# Designing a minibinder against Borreliella afzelii ribonuclease 3

The target was the RNase III domain of ribonuclease 3 from Borreliella afzelii.

Target sequence: LSEFLENLSIDFNNFDLLNTALSHSSYSNELDQKSDNNERLEFLGDSVLNLIITDHLYKTYPNKSEGELSKARSYIVSEDSLSSIAREIDLGSYILLGRGEESNDGRNKKGILADAIEAFVGAIYLDSG

Starting binder: QPPTLEELVIYLFFDPDAVIANFKRMLKKLKEEGGSEKEIKKLEEYIADRKRRKKEFDELMNQ

The predicted pose of the binder on its target:
Amino acid sequence: LSEFLENLSIDFNNFDLLNTALSHSSYSNELDQKSDNNERLEFLGDSVLNLIITDHLYKTYPNKSEGELSKARSYIVSEDSLSSIAREIDLGSYILLGRGEESNDGRNKKGILADAIEAFVGAIYLDSG
Amino acid sequence: QPPTLEELVIYLFFDPDAVIANFKRMLKKLKEEGGSEKEIKKLEEYIADRKRRKKEFDELMNQ
């Protein structure tokens, strides 16, 4: 995990938060039904990611209509895009999965990867203040 | 200096040329260190995928 953070040049302070972001619900269900999984961080990270992307699109393309910007944003935050980026940074190797999900190749599933990248963004947001 | 969250997101989502350049550096290093053919092919696939996605996005924004 430290190697993963070094490869991204990220200085992470709260490792419990990072572990929560990497905890798929299948993993948490095998431990404690009330234990933290990444769903709430994904919820937060979705908003944070969309804000950053929307701000960048707005500033970069001042002559594009709202419809054109919305289309670009949908492409950038699509499940395919998010999962591709998660694979590229090797995030899938660090996701905590339950035994059943692991056996079904869960760490390579687009949905699990996309949720994890959003949860990761949420965790960085909270950790960096 | 570590990047801010905004800088990281912009790098990963909006700077395909920099990401591709980094993959090419990683690929060269992997070949020099005797990395597996599977890891080499994976990096080559990431480069190809990024080039394709860059082209798709550029076309979307030039419409």
């Amino acid at each position: 995990l430290s190697e993963f953070l070094e490869n991204l040049s990220i200085d992470f302070n709260n490792f419990d938060l990072l572990n929560t972001a990497l905890s798929h619900s299948s993993y948490s269900n095998e431990l404690d039904q009330k234990s933290d999984n990444n769903e709430r961080l994904e919820f937060l990270g979705d908003s944070v990611l969309n804000l950053i992307i929307t701000d960048h699109l707005y500033k970069t393309y001042p002559n594009k209509s709202e419809g054109e910007l919305s289309k670009a944003r949908s492409y950038i935050v699509s499940e395919d895009s998010l999962s591709s980026i998660a694979r590229e940074i090797d995030l899938g190797s660090y996701i905590l999965l339950g035994r059943g999900e692991e056996s079904n190749d869960g760490r390579n599933k687009k949905g699990i990867l996309a949720d994890a990248i959003e949860a990761f963004v949420g965790a960085i947001y909270l950790d960096s203040g | 200096q570590p990047p801010t969250l905004e800088e990281l997101v912009i790098y990963l989502f909006f700077d395909p040329d920099a990401v591709i350049a980094n993959f090419k550096r990683m690929l060269k290093k992997l070949k020099e260190e005797g990395g597996s053919e599977k890891e080499i092919k994976k990096l080559e696939e990431y480069i190809a995928d990024r080039k394709r996605r860059k082209k798709e996005f550029d076309e979307l924004m030039n419409q």

All structures here were computed rather than measured, so every effect on binding is a prediction.

## The Glu88 patch and the binder's first helix

The first variant combined P3W and R53S. The binder's loop residue Pro3 had rested on target Ser9, and Arg53, in helix 3, had formed a salt bridge with target Glu88. The result was likely a far poorer binder than the starting design, which remained the running best. Trp3 added a backbone hydrogen bond to Ser9, but Ser53 found no steady partner, and binder Tyr46 lost its hydrogen bond to target Arg87. Removing the charge pair plausibly unsettled helix 3.

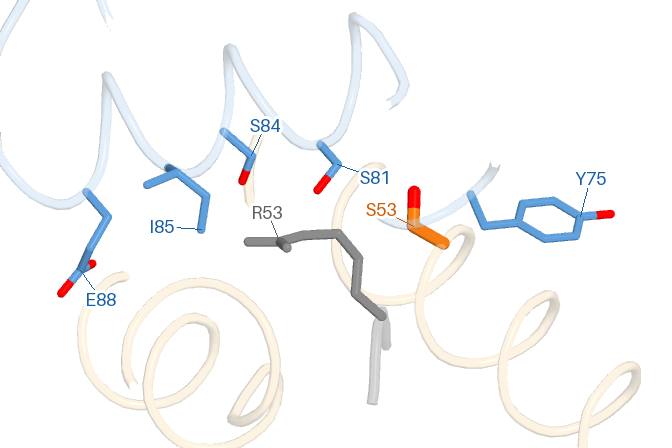
R53S near target Tyr75, Ser84 and Glu88, with the old side chain gray, the new one orange and target residues blue. In every panel, a dashed line is a polar contact in that particular model; the description keeps to bonds found in a majority of the models.

F14Q and R53Y replaced the same arginine along with Phe14, a helix 1 residue lying against target Ile53, His56, Leu57 and Ile76. Predicted binding trailed that of the running best by a wide margin. Gln14 made no lasting contact, and Tyr53 leaned on target Tyr75 instead of Glu88. Losing either the hydrophobic packing or the salt bridge could have been responsible.

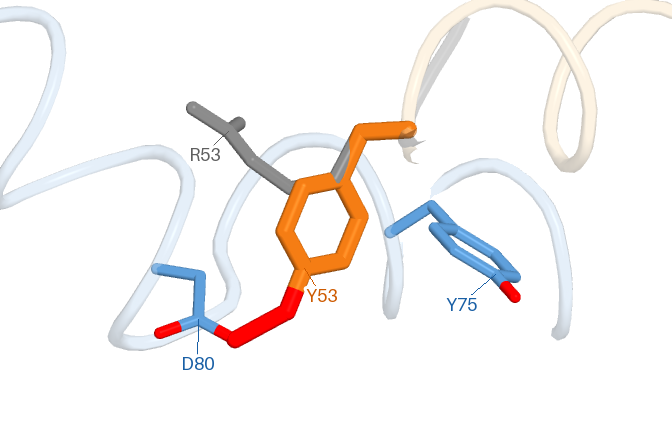
R53Y beside target Tyr75 and Asp80, with the old binder laid onto the new pose.

E6N and L8D both altered helix 1, where Glu6 touched target Ile52 close to the like-charged Asp55, and Leu8 packed on target Ile10. In the models, this binder badly underperformed the running best. Asn6 kept its contact, but Asp8 only grazed the target. A carboxylate beside hydrophobic side chains seemed the likelier problem.

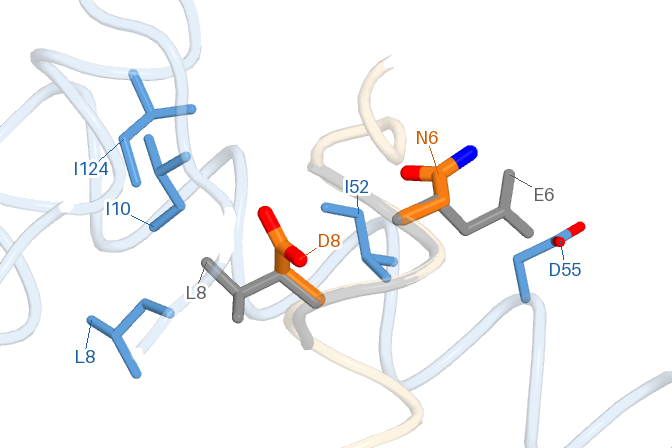
E6N and L8D with target Leu8, Ile10, Ile52 and Asp55.

## Along helix 3 and the hydrophobic face

Y46R and M61F sat far apart on helix 3. Tyr46 had packed on target Arg87 and Glu88 and hydrogen-bonded to the Arg87 backbone, while Met61 lay against target Tyr61, Lys64 and Ala72. The variant's predicted hold was neither firmer nor looser than that of the running best. Arg46 gained a salt bridge to target Asp90, and Phe61 also reached target Leu57, Glu68 and Leu69. These extra contacts brought no evident benefit, and neither swap was kept.

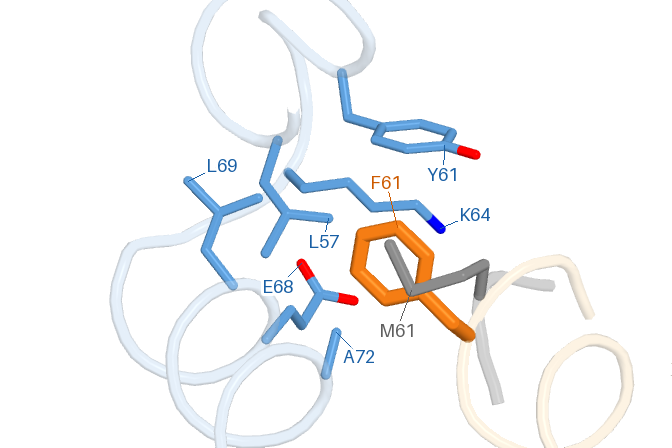
M61F among target Leu57, Tyr61, Lys64, Glu68, Leu69 and Ala72.

L12A shortened a binder leucine touching target Ile85, and R53Q replaced the arginine paired with target Glu88. Together they were expected to weaken binding greatly. Ala12 still reached Ile85, and Gln53 hydrogen-bonded to target Tyr75, Asp80 and Ser84. As in the other Arg53 variants, binder Tyr46 slipped off Glu88, suggesting that neutral replacements could not steady this part of the helix.

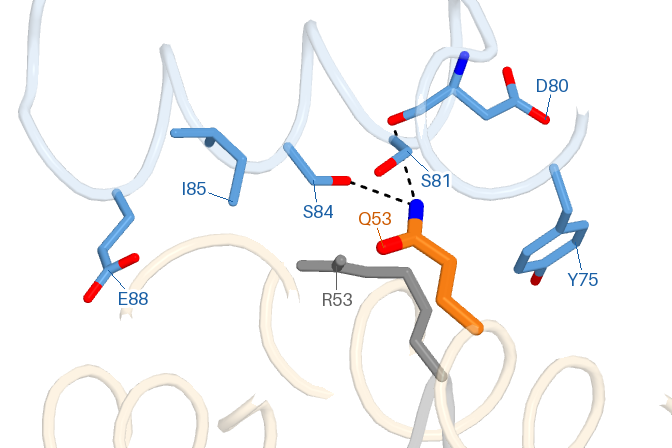
R53Q near target Tyr75, Asp80, Ser84 and Glu88.

Next came L5N and R50S. Binder Leu5 had nestled among target Ile52, Val121, Ile124 and Tyr125, and Arg50 had made another salt bridge to target Glu88. Carrying both swaps, the binder was probably much weaker than the running best. It could not be placed on the target with confidence, so no new contacts could be read. Small polar residues may have removed two separate anchors at once.

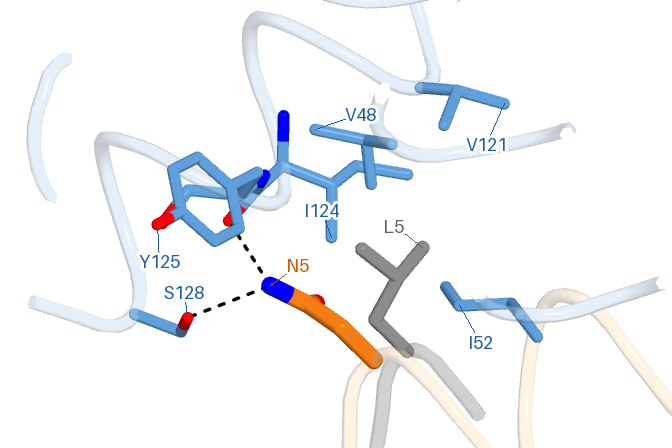
L5N with target Ile52, Val121, Ile124 and Tyr125.

L12Y and L60I changed two binder leucines, the first on target Ile85 and the second against target Lys71, Ala72 and Tyr75. This was likely a better binder than the running best, and both swaps were carried forward. Tyr12 spread across target Leu8, Ile85 and Ile89, while Ile60 kept the same partners. The ring's wider hydrophobic coverage was a plausible reason, though neither swap was tested alone.

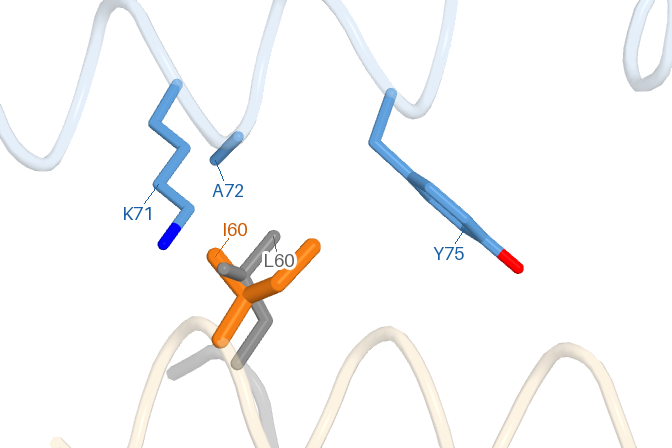
L60I against target Lys71, Ala72 and Tyr75.

E6Y and F13W replaced binder Glu6, near target Ile52 and Asp55, and Phe13, which sat among target Leu49, Ile53, Ile76, Leu82 and Ile85. Computed binding resembled that of the running best, which stayed in place. Tyr6 hydrogen-bonded to Asp55, and Trp13 traded Ile53 for target Ile117. The pocket apparently accepted a larger aromatic ring without rewarding it.

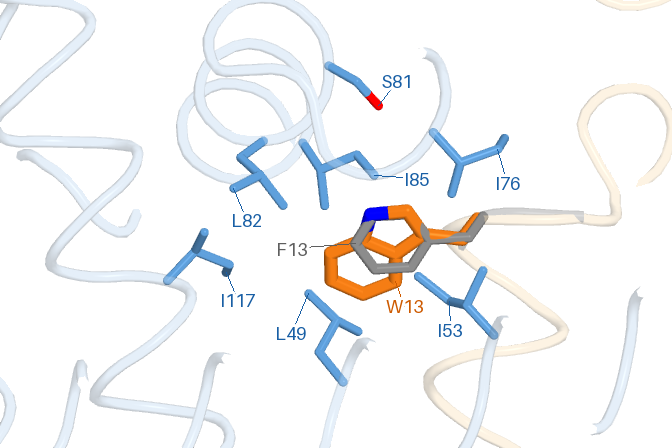
F13W among target Leu49, Ile53, Ile76, Leu82, Ile85 and Ile117.

P2R and I60A changed binder Pro2, which touched target Asp11, and Ile60, which lay on target Lys71, Ala72 and Tyr75. The variant was predicted to underperform the running best. Arg2 formed salt bridges with target Glu6 and Asp11, but Ala60 lost steady contact. Exposed charge pairs often contribute little, and these may not have repaid the lost packing.

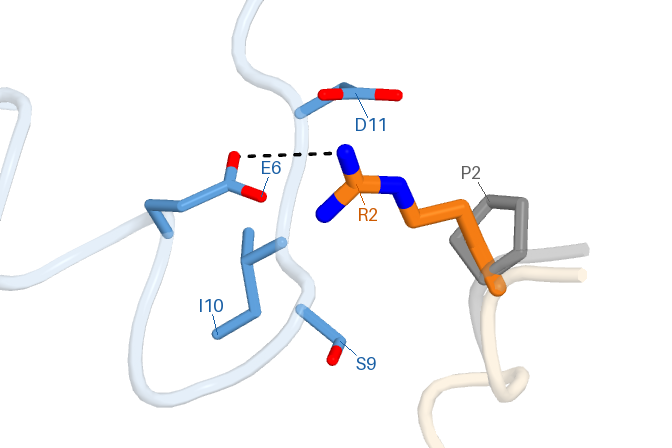
P2R near target Glu6, Ser9, Ile10 and Asp11.

V9I and F57Y each added a little bulk. Binder Val9 had touched target Leu49 and Ile52, and Phe57 had packed on target Tyr61, Ala72, Tyr75 and Ile76. Judged against the running best, the modelled hold was about the same, and the pair was left behind. Ile9 kept its partners, while Tyr57 hydrogen-bonded to Tyr61 but gave up Ala72, perhaps an even trade.

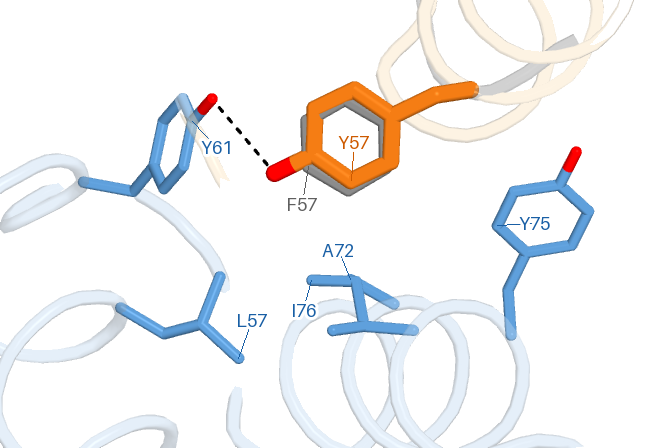
F57Y among target Tyr61, Ala72, Tyr75 and Ile76.

F14M and Y46F changed binder Phe14, against target Ile53, His56, Leu57 and Ile76, and Tyr46, which touched target Glu88 and hydrogen-bonded to the Arg87 backbone. The pair was expected to improve binding, and it joined the running best. Met14 kept the same neighbors, and Phe46 packed on Arg87 and Glu88 without the hydrogen bond. Binder Val9 and Ile10 also picked up target Ile53 and Ile52, respectively, so flexible methionine may have let helix 1 settle closer, though the credit could not be divided.

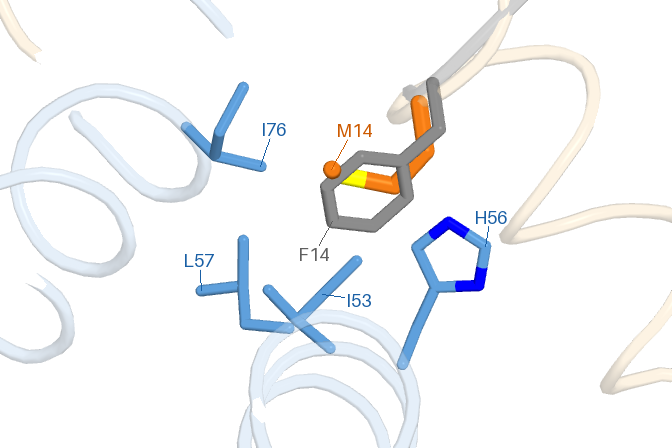
F14M against target Ile53, His56, Leu57 and Ile76.

## Around Glu88 and Tyr75

V19W and R50Y replaced binder Val19, a helix 2 residue that only brushed target Glu88, and Arg50, which paired with that glutamate. With these swaps, the binder was probably far weaker than the running best. Trp19 reached target Ile89, but Tyr50 offered Glu88 a neutral hydrogen bond in place of a salt bridge, and binder Tyr12 came off target Ile85. Lost charge would fit the R50S variant too, although tryptophan's bulk may have contributed.

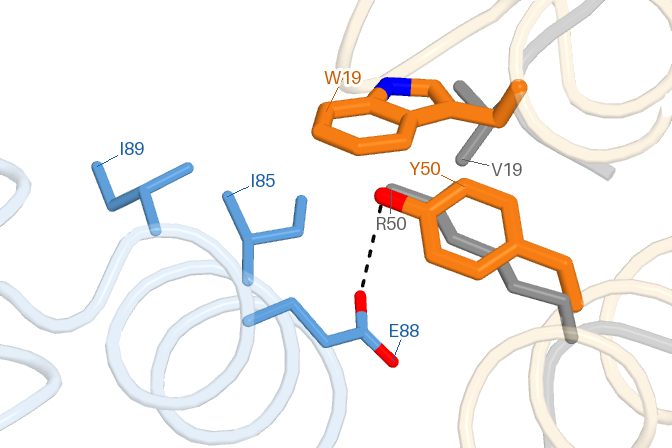
R50Y and V19W near target Ile85, Glu88 and Ile89.

E56M and M61E exchanged residue types within helix 3. Glu56 had hydrogen-bonded to target Tyr75, and Met61 had packed on target Tyr61, Lys64 and Ala72, with a backbone hydrogen bond to Lys64. This was likely a much poorer binder than the running best. Met56 packed on target Ala72, Tyr75 and Ile76 without the hydrogen bond, and Glu61 retained only Tyr61. Since phenylalanine had been tolerated at position 61, that site seemed to prefer a nonpolar side chain.

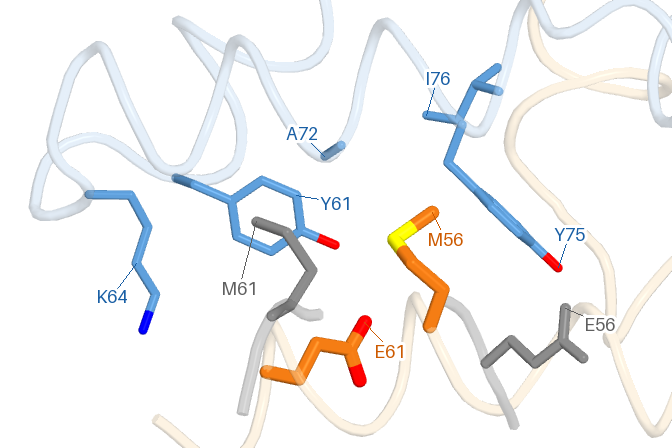
E56M and M61E with target Tyr61, Lys64, Ala72, Tyr75 and Ile76.

## The hydrophobic pockets and their rim

E6Y returned, now with F13I. Binder Glu6 had sat near target Asp55, and Phe13 among target Leu49, Ile53, Ile76, Leu82 and Ile85. Predicted binding fell short of the running best. Tyr6 again hydrogen-bonded to Asp55, but Ile13 hardly reached the pocket walls. Because E6Y had been tolerated alongside F13W, the shorter isoleucine was the likelier cause.

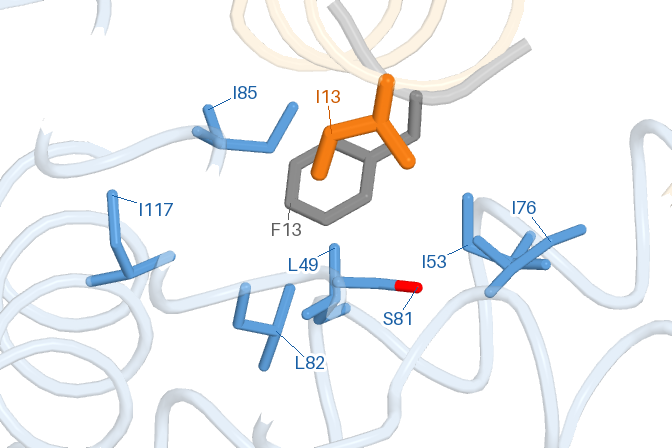
F13I among target Leu49, Ile53, Ile76, Leu82 and Ile85.

P2H and M14W altered binder Pro2, now only skimming target Ser9, and Met14, against target Ile53, His56, Leu57 and Ile76. By prediction, this binder underperformed the running best. His2 hydrogen-bonded to the Ser9 backbone. Trp14 hydrogen-bonded to His56 and shifted toward target Thr60 and Tyr61, abandoning its aliphatic partners. The indole was probably too large for the site, though losing Pro2 could also have mattered.

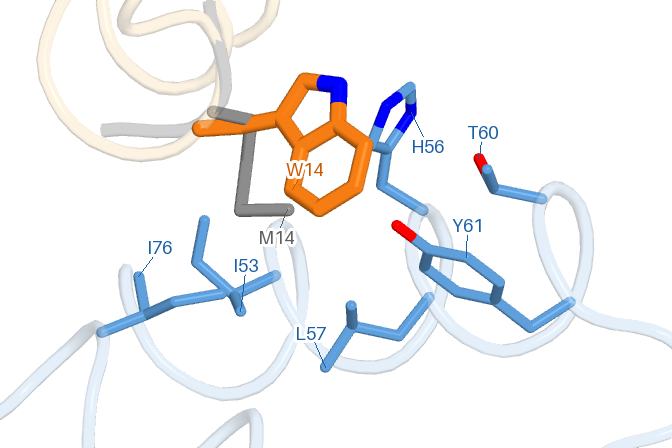
M14W with target Ile53, His56, Leu57, Thr60, Tyr61 and Ile76.

L5W and V19N replaced binder Leu5, among target Ile52, Val121, Ile124 and Tyr125, and Val19, at the edge of target Glu88. The variant's computed hold matched that of the running best, and it was not adopted. Trp5 exchanged Val121 for target Val48 and hydrogen-bonded to target Ser128, while Asn19 stayed peripheral. A large hydrophobic side chain apparently could stand in for Leu5.

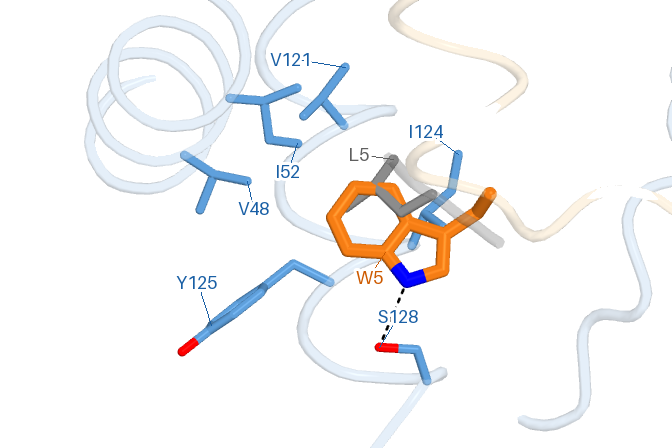
L5W among target Val48, Ile52, Val121, Ile124, Tyr125 and Ser128.

F46H and Q63M changed binder Phe46, on target Arg87 and Glu88, and the terminal Gln63, which had no stable partner. They were expected to leave binding as it was, and neither was kept. His46 retained only Glu88, and Met63 stayed unengaged, consistent with both positions being permissive.

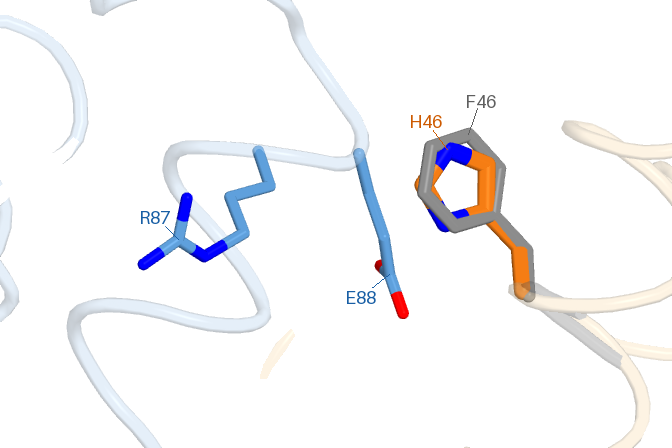
F46H beside target Arg87 and Glu88.

## What the target wants

The best design carried L12Y, F14M, Y46F and L60I. It was predicted to bind better than the start, with a confidently modelled interface.

Final binder: QPPTLEELVIYYFMDPDAVIANFKRMLKKLKEEGGSEKEIKKLEEFIADRKRRKKEFDEIMNQ

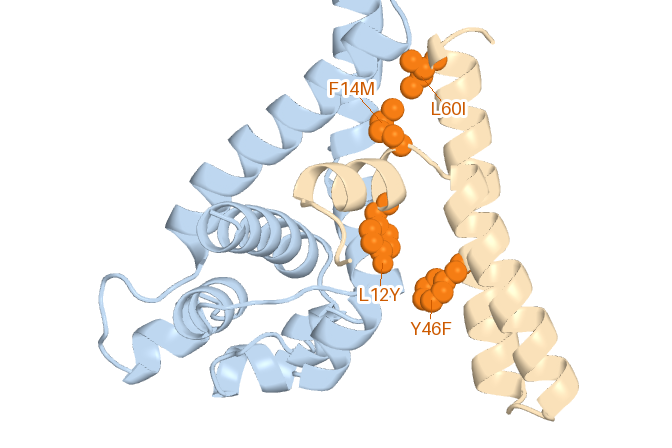
The whole final complex, with the target pale blue, the binder pale orange and side chains that differ from the start as orange spheres.

Because swaps came in pairs, preferences at single positions remain inferences. The predictions favored a hydrophobic face on the binder's first helix: leucine or tryptophan at 5, leucine at 8, a branched aliphatic at 9, tyrosine at 12 and a large aromatic at 13. Position 14 suited methionine or phenylalanine, while glutamine seemed too polar and tryptophan too bulky.

On helix 3, the predictions favored keeping Arg50 and Arg53 against target Glu88, since every variant that replaced either fared far worse. Around target Tyr61, Ala72 and Tyr75, they favored the binder's hydrogen-bonding Glu56, an aromatic at 57, isoleucine or leucine at 60, and methionine or phenylalanine at 61. Binder position 46 accepted varied side chains.

The changes to avoid, by these predictions, were neutralizing the two arginines, shrinking the hydrophobic anchors, and putting polar or acidic groups in their place. New hydrogen bonds and salt bridges at the rim did not appear to make up for such losses.